# Swaps in a nanobody against a bacterial cupin domain-containing protein

Target, a bacterial cupin domain-containing protein: MPEPHAHATRWTLDATLASLPLPATAKWPDGVFDIEVFARSGTSLELFAPRGEDRQTPHAQDEFYIVVAGEAELHVREADGSMRVLPARPGDALFVAAGVEHRFHAISGDFAAWVVFFPRESA

Starting nanobody: QVQLQESGGGLVQAGGSLRLSCAASGITISGQNAAWYRQTPGKQRERIAIILLRGKTYYVDSVKGRFTISRDDAKNTMYLQMNSLIPEDTAVYYCNLLGNYQGTLQIFWGRGTQVTVSS

This is the structural model for those sequences.
């Protein structure tokens, strides 16, 4: 049986948004705000569309956020312990390295970003 | 043509079990996000169980521990095992697929199957 995404696939914002949020969990009592639509060999694509407090904790993989709607602030813990604030607006790409503490704040009601997770670079 | 067809519904006494099936044609279920919804008259459809492309599952609290979503890739079929049924589970159950069709990810619905739980 062929892989559903073996050649080329178009993921649409509207169809993917219709699946969010996923049912609540202990970590995400208001619902899970991300849904994975593609996974291959340690790389995945998901849509992240938080509609409340972003409670994420550091991830084991590197990630890009590609903002496609709304706006937010990405708050990032730097290596020296300080916080850096990065604006997140449509068309922006944001990189967060594996293990780095980060959360979105000041999230607009229509905020959405594609997220690509990929393996961290070996030291 | 994409078709999702539910089966396995019917009348069952409280405490009983049913297994719903959703057979897909014209589209692959394997490696894609799929779900079961249910609807009672006068209410909006409620998503009750989800299976993600890598097999992770989520359930709403009202069915957690009683219902199990699964899929059989060889049969291109998704299932909902429903145990310890109560009258509040009475509804039309729909399967749902967020699936790649002709190179575009789209939402597909089944026609629905009635489940009636009598006390």
């Amino acid at each position: 049986m062929p892989e559903p995404h073996a050649h080329a696939t178009r993921w649409t914002l509207d169809a993917t948004l219709a699946s969010l949020p996923l049912p609540a969990t202990a970590k995400w009592p208001d619902g899970v705000f991300d849904i994975e639509v593609f996974a291959r060999s340690g790389t995945s694509l998901e849509l992240f569309a938080p509609r409340g407090e972003d409670r994420q904790t550091p991830h084991a993989q590197d990630e890009f956020y590609i903002v496609v709607a709304g706006e937010a602030e990405l708050h990032v813990r730097e290596a020296d312990g300080s916080m850096r604030v990065l604006p997140a607006r449509p068309g922006d790409a944001l990189f967060v390295a594996a293990g780095v503490e980060h959360r979105f704040h000041a999230i607009s009601g229509d905020f959405a970003a594609w997220v690509v997770f990929f393996p961290r670079e070996s030291a | 043509q994409v078709q999702l067809q539910e089966s396995g519904g019917g009348l069952v006494q409280a405490g009983g079990s049913l297994r719903l099936s959703c057979a897909a044609s014209g589209i692959t279920i394997s490696g894609q996000n799929a779900a079961w919804y249910r609807q009672t008259p006068g209410k909006q459809r409620e998503r009750i169980a989800i299976i993600l492309l890598r097999g992770k599952t989520y359930y709403v609290d009202s069915v957690k521990g009683r219902f199990t979503i699964s899929r059989d890739d060889a049969k291109n079929t998704m299932y909902l095992q429903m145990n310890s049924l109560i009258p509040e589970d009475t509804a039309v159950y729909y399967c749902n697929l967020l699936g790649n069709y002709q190179g575009t990810l789209q939402i597909f619905w089944g026609r629905g199957t009635q489940v009636t739980v009598s006390s």

The site spans the target's N-terminal loop (P4 to T12), a short helix (A15 to S19), the following loop (L22 to T25) and a strand (I35 to A39). Numbering is sequential along each chain, without an antibody scheme. All structures and outcomes here are computed, and none is measured. Each mutant is made from, and compared with, the best design so far.

## Q32N/Q102D

The nanobody's Q32, in CDR1, rests against target P4, while Q102 in CDR3 has no lasting contact. Predicted binding is essentially unchanged, and the starting design stays. D102 meets target H5 and Y101 picks up P4, but CDR3 loses touch with target A15 and V37, so gains and losses may cancel.

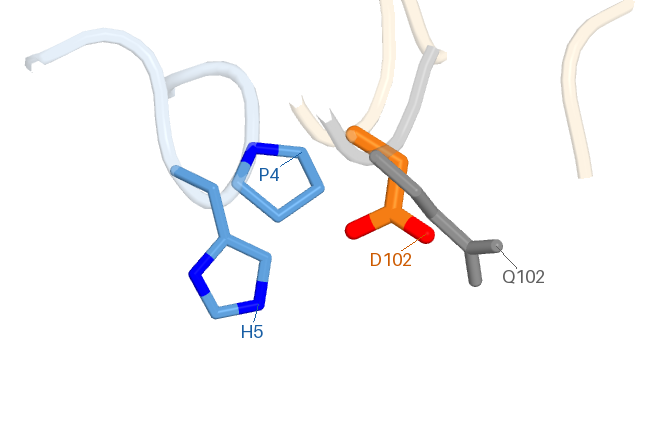
Q102D beside target P4 and H5, with the old side chain gray, the new one orange and target residues blue. Dashes in these pictures mark polar contacts in a single prediction; only those that persist from model to model count as bonds in the text.

## R54K/Y58W

In CDR2, R54 forms a salt bridge with target E36 and touches A39, while Y58 lies against target L22, P23 and T25. The mutant is predicted to bind more weakly. It cannot be placed reliably, so it is unclear whether the shorter cation or the larger ring is responsible.

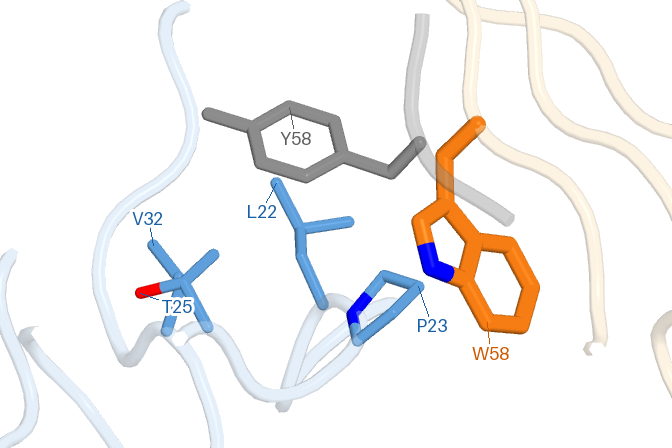
Y58W with target L22, P23, T25 and V32.

## N33L/L98V

N33 in CDR1 touches target I35 and hydrogen-bonds to the E36 backbone, and L98 in CDR3 contacts target A15. Predicted affinity decreases sharply, and the binding geometry is uncertain. Leucine's side chain cannot supply that hydrogen bond, and valine may fall short of the helix.

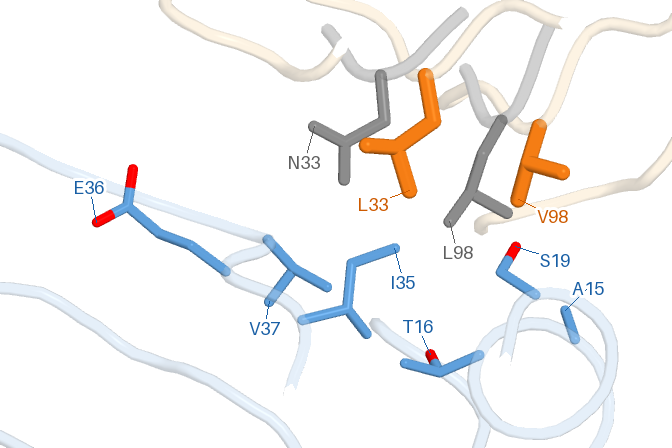
N33L/L98V with target A15, T16, S19 and I35 to V37.

## Q102D/I107T

Q102 has no stable partner, and I107, also in CDR3, touches target A15. Predicted affinity holds about level, and the starting design is kept. D102 hydrogen-bonds to target H5, but T107 makes no lasting contact and L98 also leaves A15. The polar gain may offset the lost nonpolar packing.

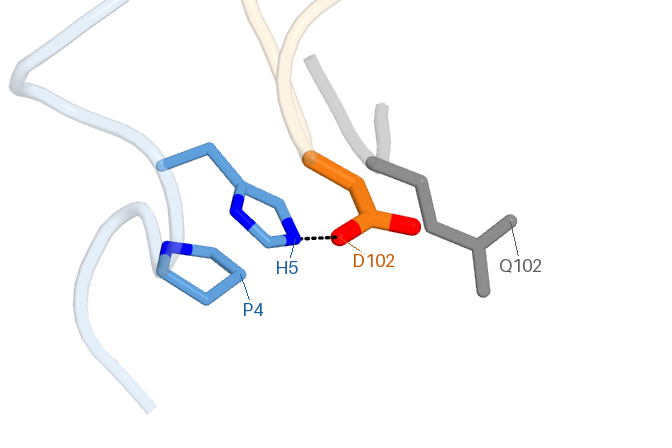
Q102D with target P4 and H5.

## L53R/Y58A

L53 in CDR2 lies along the target strand from E36 to A39, and Y58 covers the loop around target P23. The modelled interface deteriorates greatly, leaving no trustworthy placement. Adding charge at one nonpolar contact while trimming the other plausibly undermines CDR2's hold.

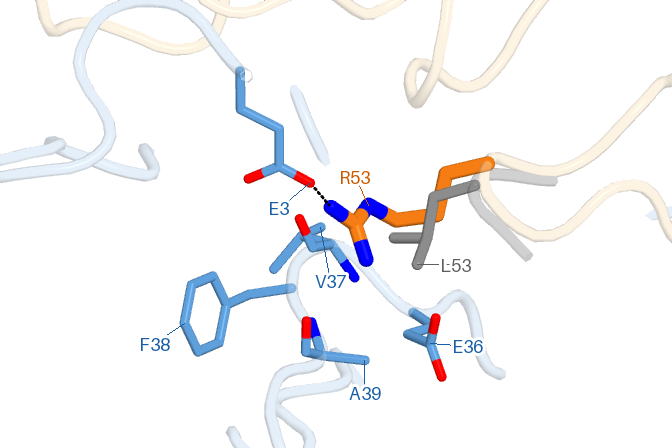
L53R with target E3 and E36 to A39.

## L53A/Y58F

The same strand and loop contacts now receive alanine and phenylalanine. Predicted binding is much weaker, with no dependable arrangement. Phenylalanine keeps the ring, so the lost bulk at nanobody position 53 is the likelier cause, though neither swap is tested alone.

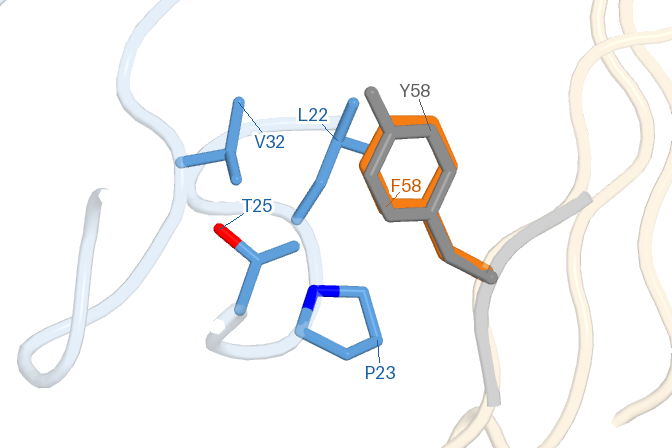
Y58F with target L22, P23, T25 and V32.

## R54G/L105F

R54 supplies the salt bridge to target E36. L105 in CDR3 shares a backbone hydrogen bond with target R10 and touches W11 and V37. This pair is predicted to diminish binding, and the complex is poorly defined. Glycine removes the charge, and a rigid ring may fit badly beside target W11.

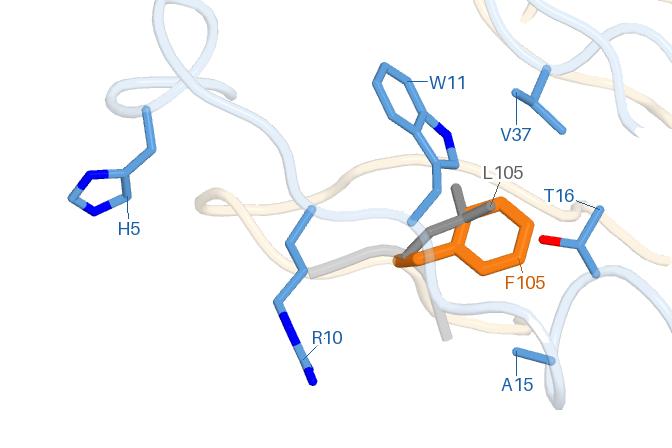
L105F with target H5, R10, W11, A15, T16 and V37.

## N33F/R54Q

Both old residues engage target E36, N33 through its backbone and R54 through its carboxylate. The mutant is predicted to bind far more weakly. No convincing complex emerges, perhaps because both polar anchors go at once.

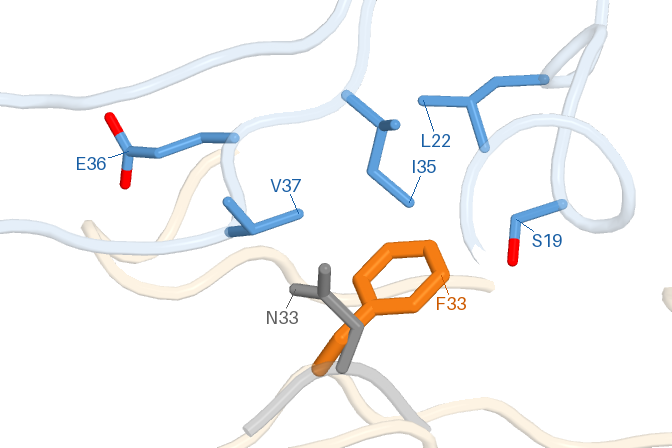
N33F with target S19, L22 and I35 to V37.

## N100Y/L105K

N100 in CDR3 hydrogen-bonds to target T9 and the P4 backbone, and touches H5. L105 sits against target W11 and V37. Predicted affinity decreases steeply, and the nanobody's position is unresolved. Tyrosine may crowd the N-terminal loop, while lysine brings charge to a nonpolar patch.

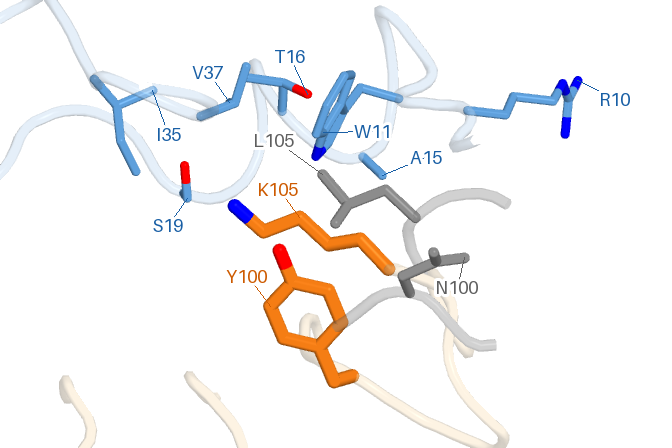
N100Y/L105K with target R10, W11, A15, T16, S19, I35 and V37.

## Q32N/N33V

Q32 touches target P4, and N33 bonds to the target strand at E36. The modelled interface deteriorates, with no reliable geometry. Q32N was tolerated alongside Q102D, which points toward N33V and the loss of the amide's hydrogen bond.

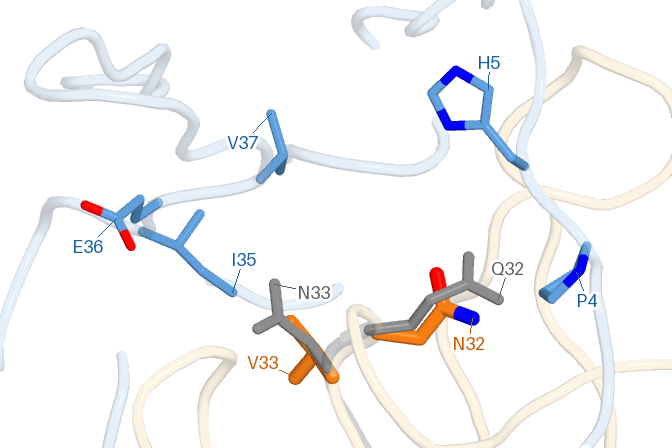
Q32N/N33V with target P4, H5 and I35 to V37.

## Y58W/T104D

Y58 rests on target L22, P23 and T25, whereas T104 in CDR3 only grazes target R10 and T12. Predicted binding is far weaker, and no clear binding mode appears. Both tryptophan mutants lose ground, suggesting the ring may be too large, though the aspartate could contribute.

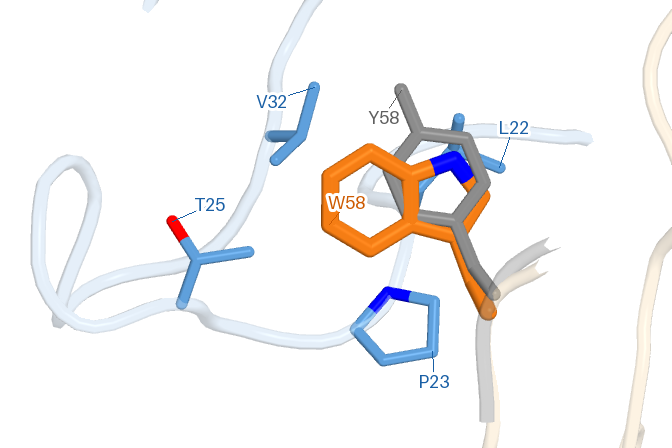
Y58W with target L22, P23, T25 and V32.

## G103Y/L105M

G103 and L105 in CDR3 both make backbone hydrogen bonds with target R10, and L105 also touches W11 and V37. The pair is predicted to boost binding greatly and becomes the best design so far. Both backbone bonds survive. Y103 adds contact with target A8, while M105 meets H5, T9 and W11 but leaves V37. Flexible, uncharged methionine may settle here more easily than phenylalanine or lysine, although the credit cannot be divided between the swaps.

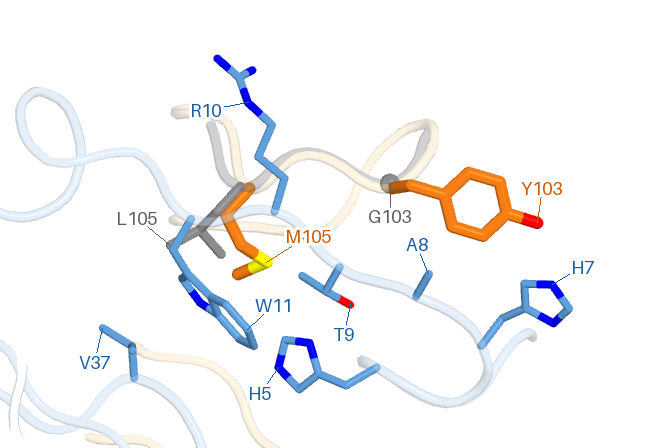
G103Y/L105M with target H5, H7 to W11, and V37.

## L98F/T104P

With G103Y/L105M in place, L98 only brushes target A15, and T104 lies against target R10. Predicted affinity decreases. The nanobody shifts, F98 reaches target S19 and I35, and P104 still touches R10. However, Y103 loses its backbone bond to R10 and N100 its bond to T9. Proline may distort the backbone pairing, or the ring may displace the loop.

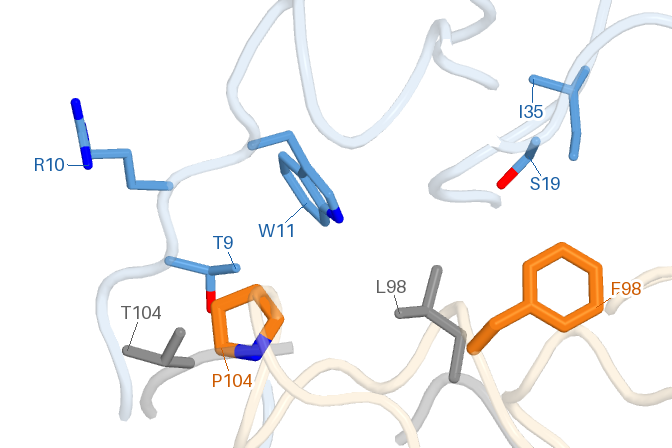
L98F/T104P with target T9 to W11, S19 and I35, with the old binder laid onto the new pose.

## I50F/L98F

I50 in CDR2 touches target L22, and L98 is just within reach of target A15. The modelled interface deteriorates severely. F50 contacts target L22 and I35, and F98 meets W11, A15 and T16, while N100 loses its bond to T9. These contacts do not explain so large a drop, though crowding is possible.

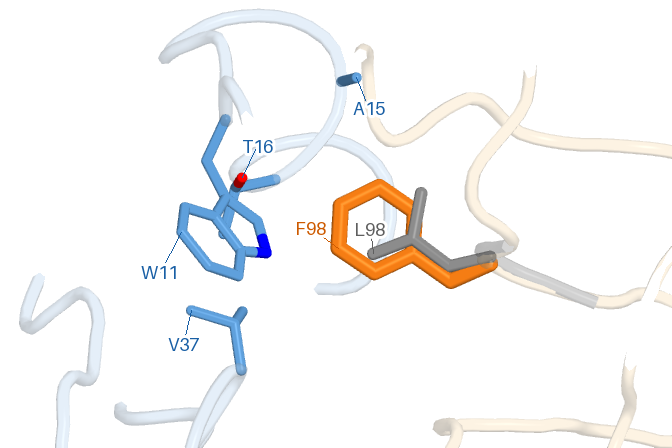
L98F with target W11, A15, T16 and V37.

## L53I/Y58L

L53 follows target E36 to A39, and Y58 now covers target V32 as well as L22, P23 and T25. Predicted binding stays about the same, and the swaps are not carried forward. I53 retains the strand contacts, while L58 keeps only L22 and P23. Medium-sized nonpolar side chains appear sufficient at both positions.

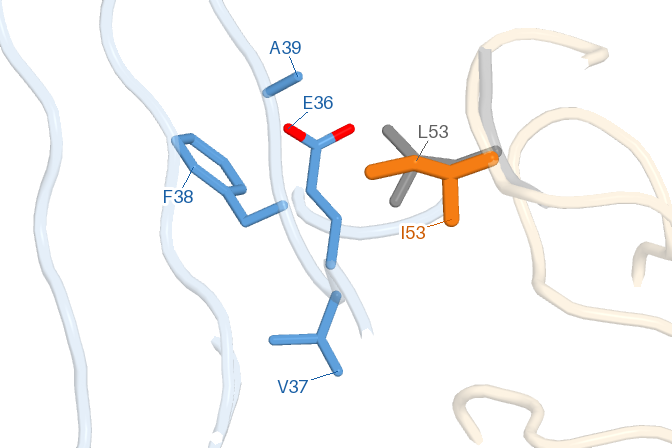
L53I with target E36 to A39.

## I50V/N100V

I50 contacts target L22, and N100 hydrogen-bonds to target T9. The mutant is predicted to bind more tightly and becomes the best design so far. V50 touches both L22 and P23, and V100 rests against T9 without the bond. M105 trades target T9 for A15 and T16, framework R47 adds packing with S19, and Y103 leaves A8. Compact side chains may let the nanobody settle against the helix, but neither swap is isolated.

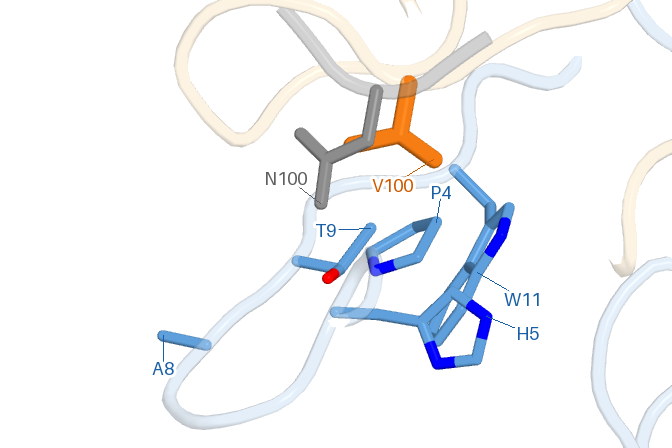
N100V with target P4, H5, A8, T9 and W11.

## What the predictions favor

The best design overall carries I50V/N100V/G103Y/L105M. Its predicted binding is much stronger than the start's, with moderate confidence in the modelled interface.

Final nanobody: QVQLQESGGGLVQAGGSLRLSCAASGITISGQNAAWYRQTPGKQRERIAVILLRGKTYYVDSVKGRFTISRDDAKNTMYLQMNSLIPEDTAVYYCNLLGVYQYTMQIFWGRGTQVTVSS

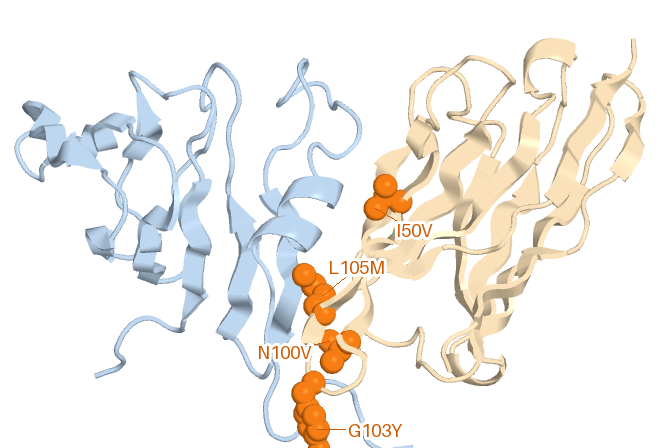
The whole final complex, with the target pale blue, the nanobody pale orange and side chains that differ from the start as orange spheres.

Along the target strand, the predictions favor N33 for its hydrogen bond to the E36 backbone, R54 for its salt bridge, and leucine or isoleucine at nanobody position 53. The target's L22 and P23 suit nonpolar cover from V50 and tyrosine or leucine at position 58, with framework R47 bonding to the neighboring backbone at S19 and P21.

In CDR3, they favor preserving the backbone pairing of Y103 and M105 with target R10. Flexible, nonpolar M105 fits against target W11 and the helix, with compact V100 beside T9 and L98 near A15.

Because every swap comes paired, the cautions are inferences. Predicted binding is weaker in mutants that replace N33, R54, L98 or T104, put alanine or arginine at 53, place lysine or phenylalanine at 105, or add aromatic bulk at 50, 58 or 100.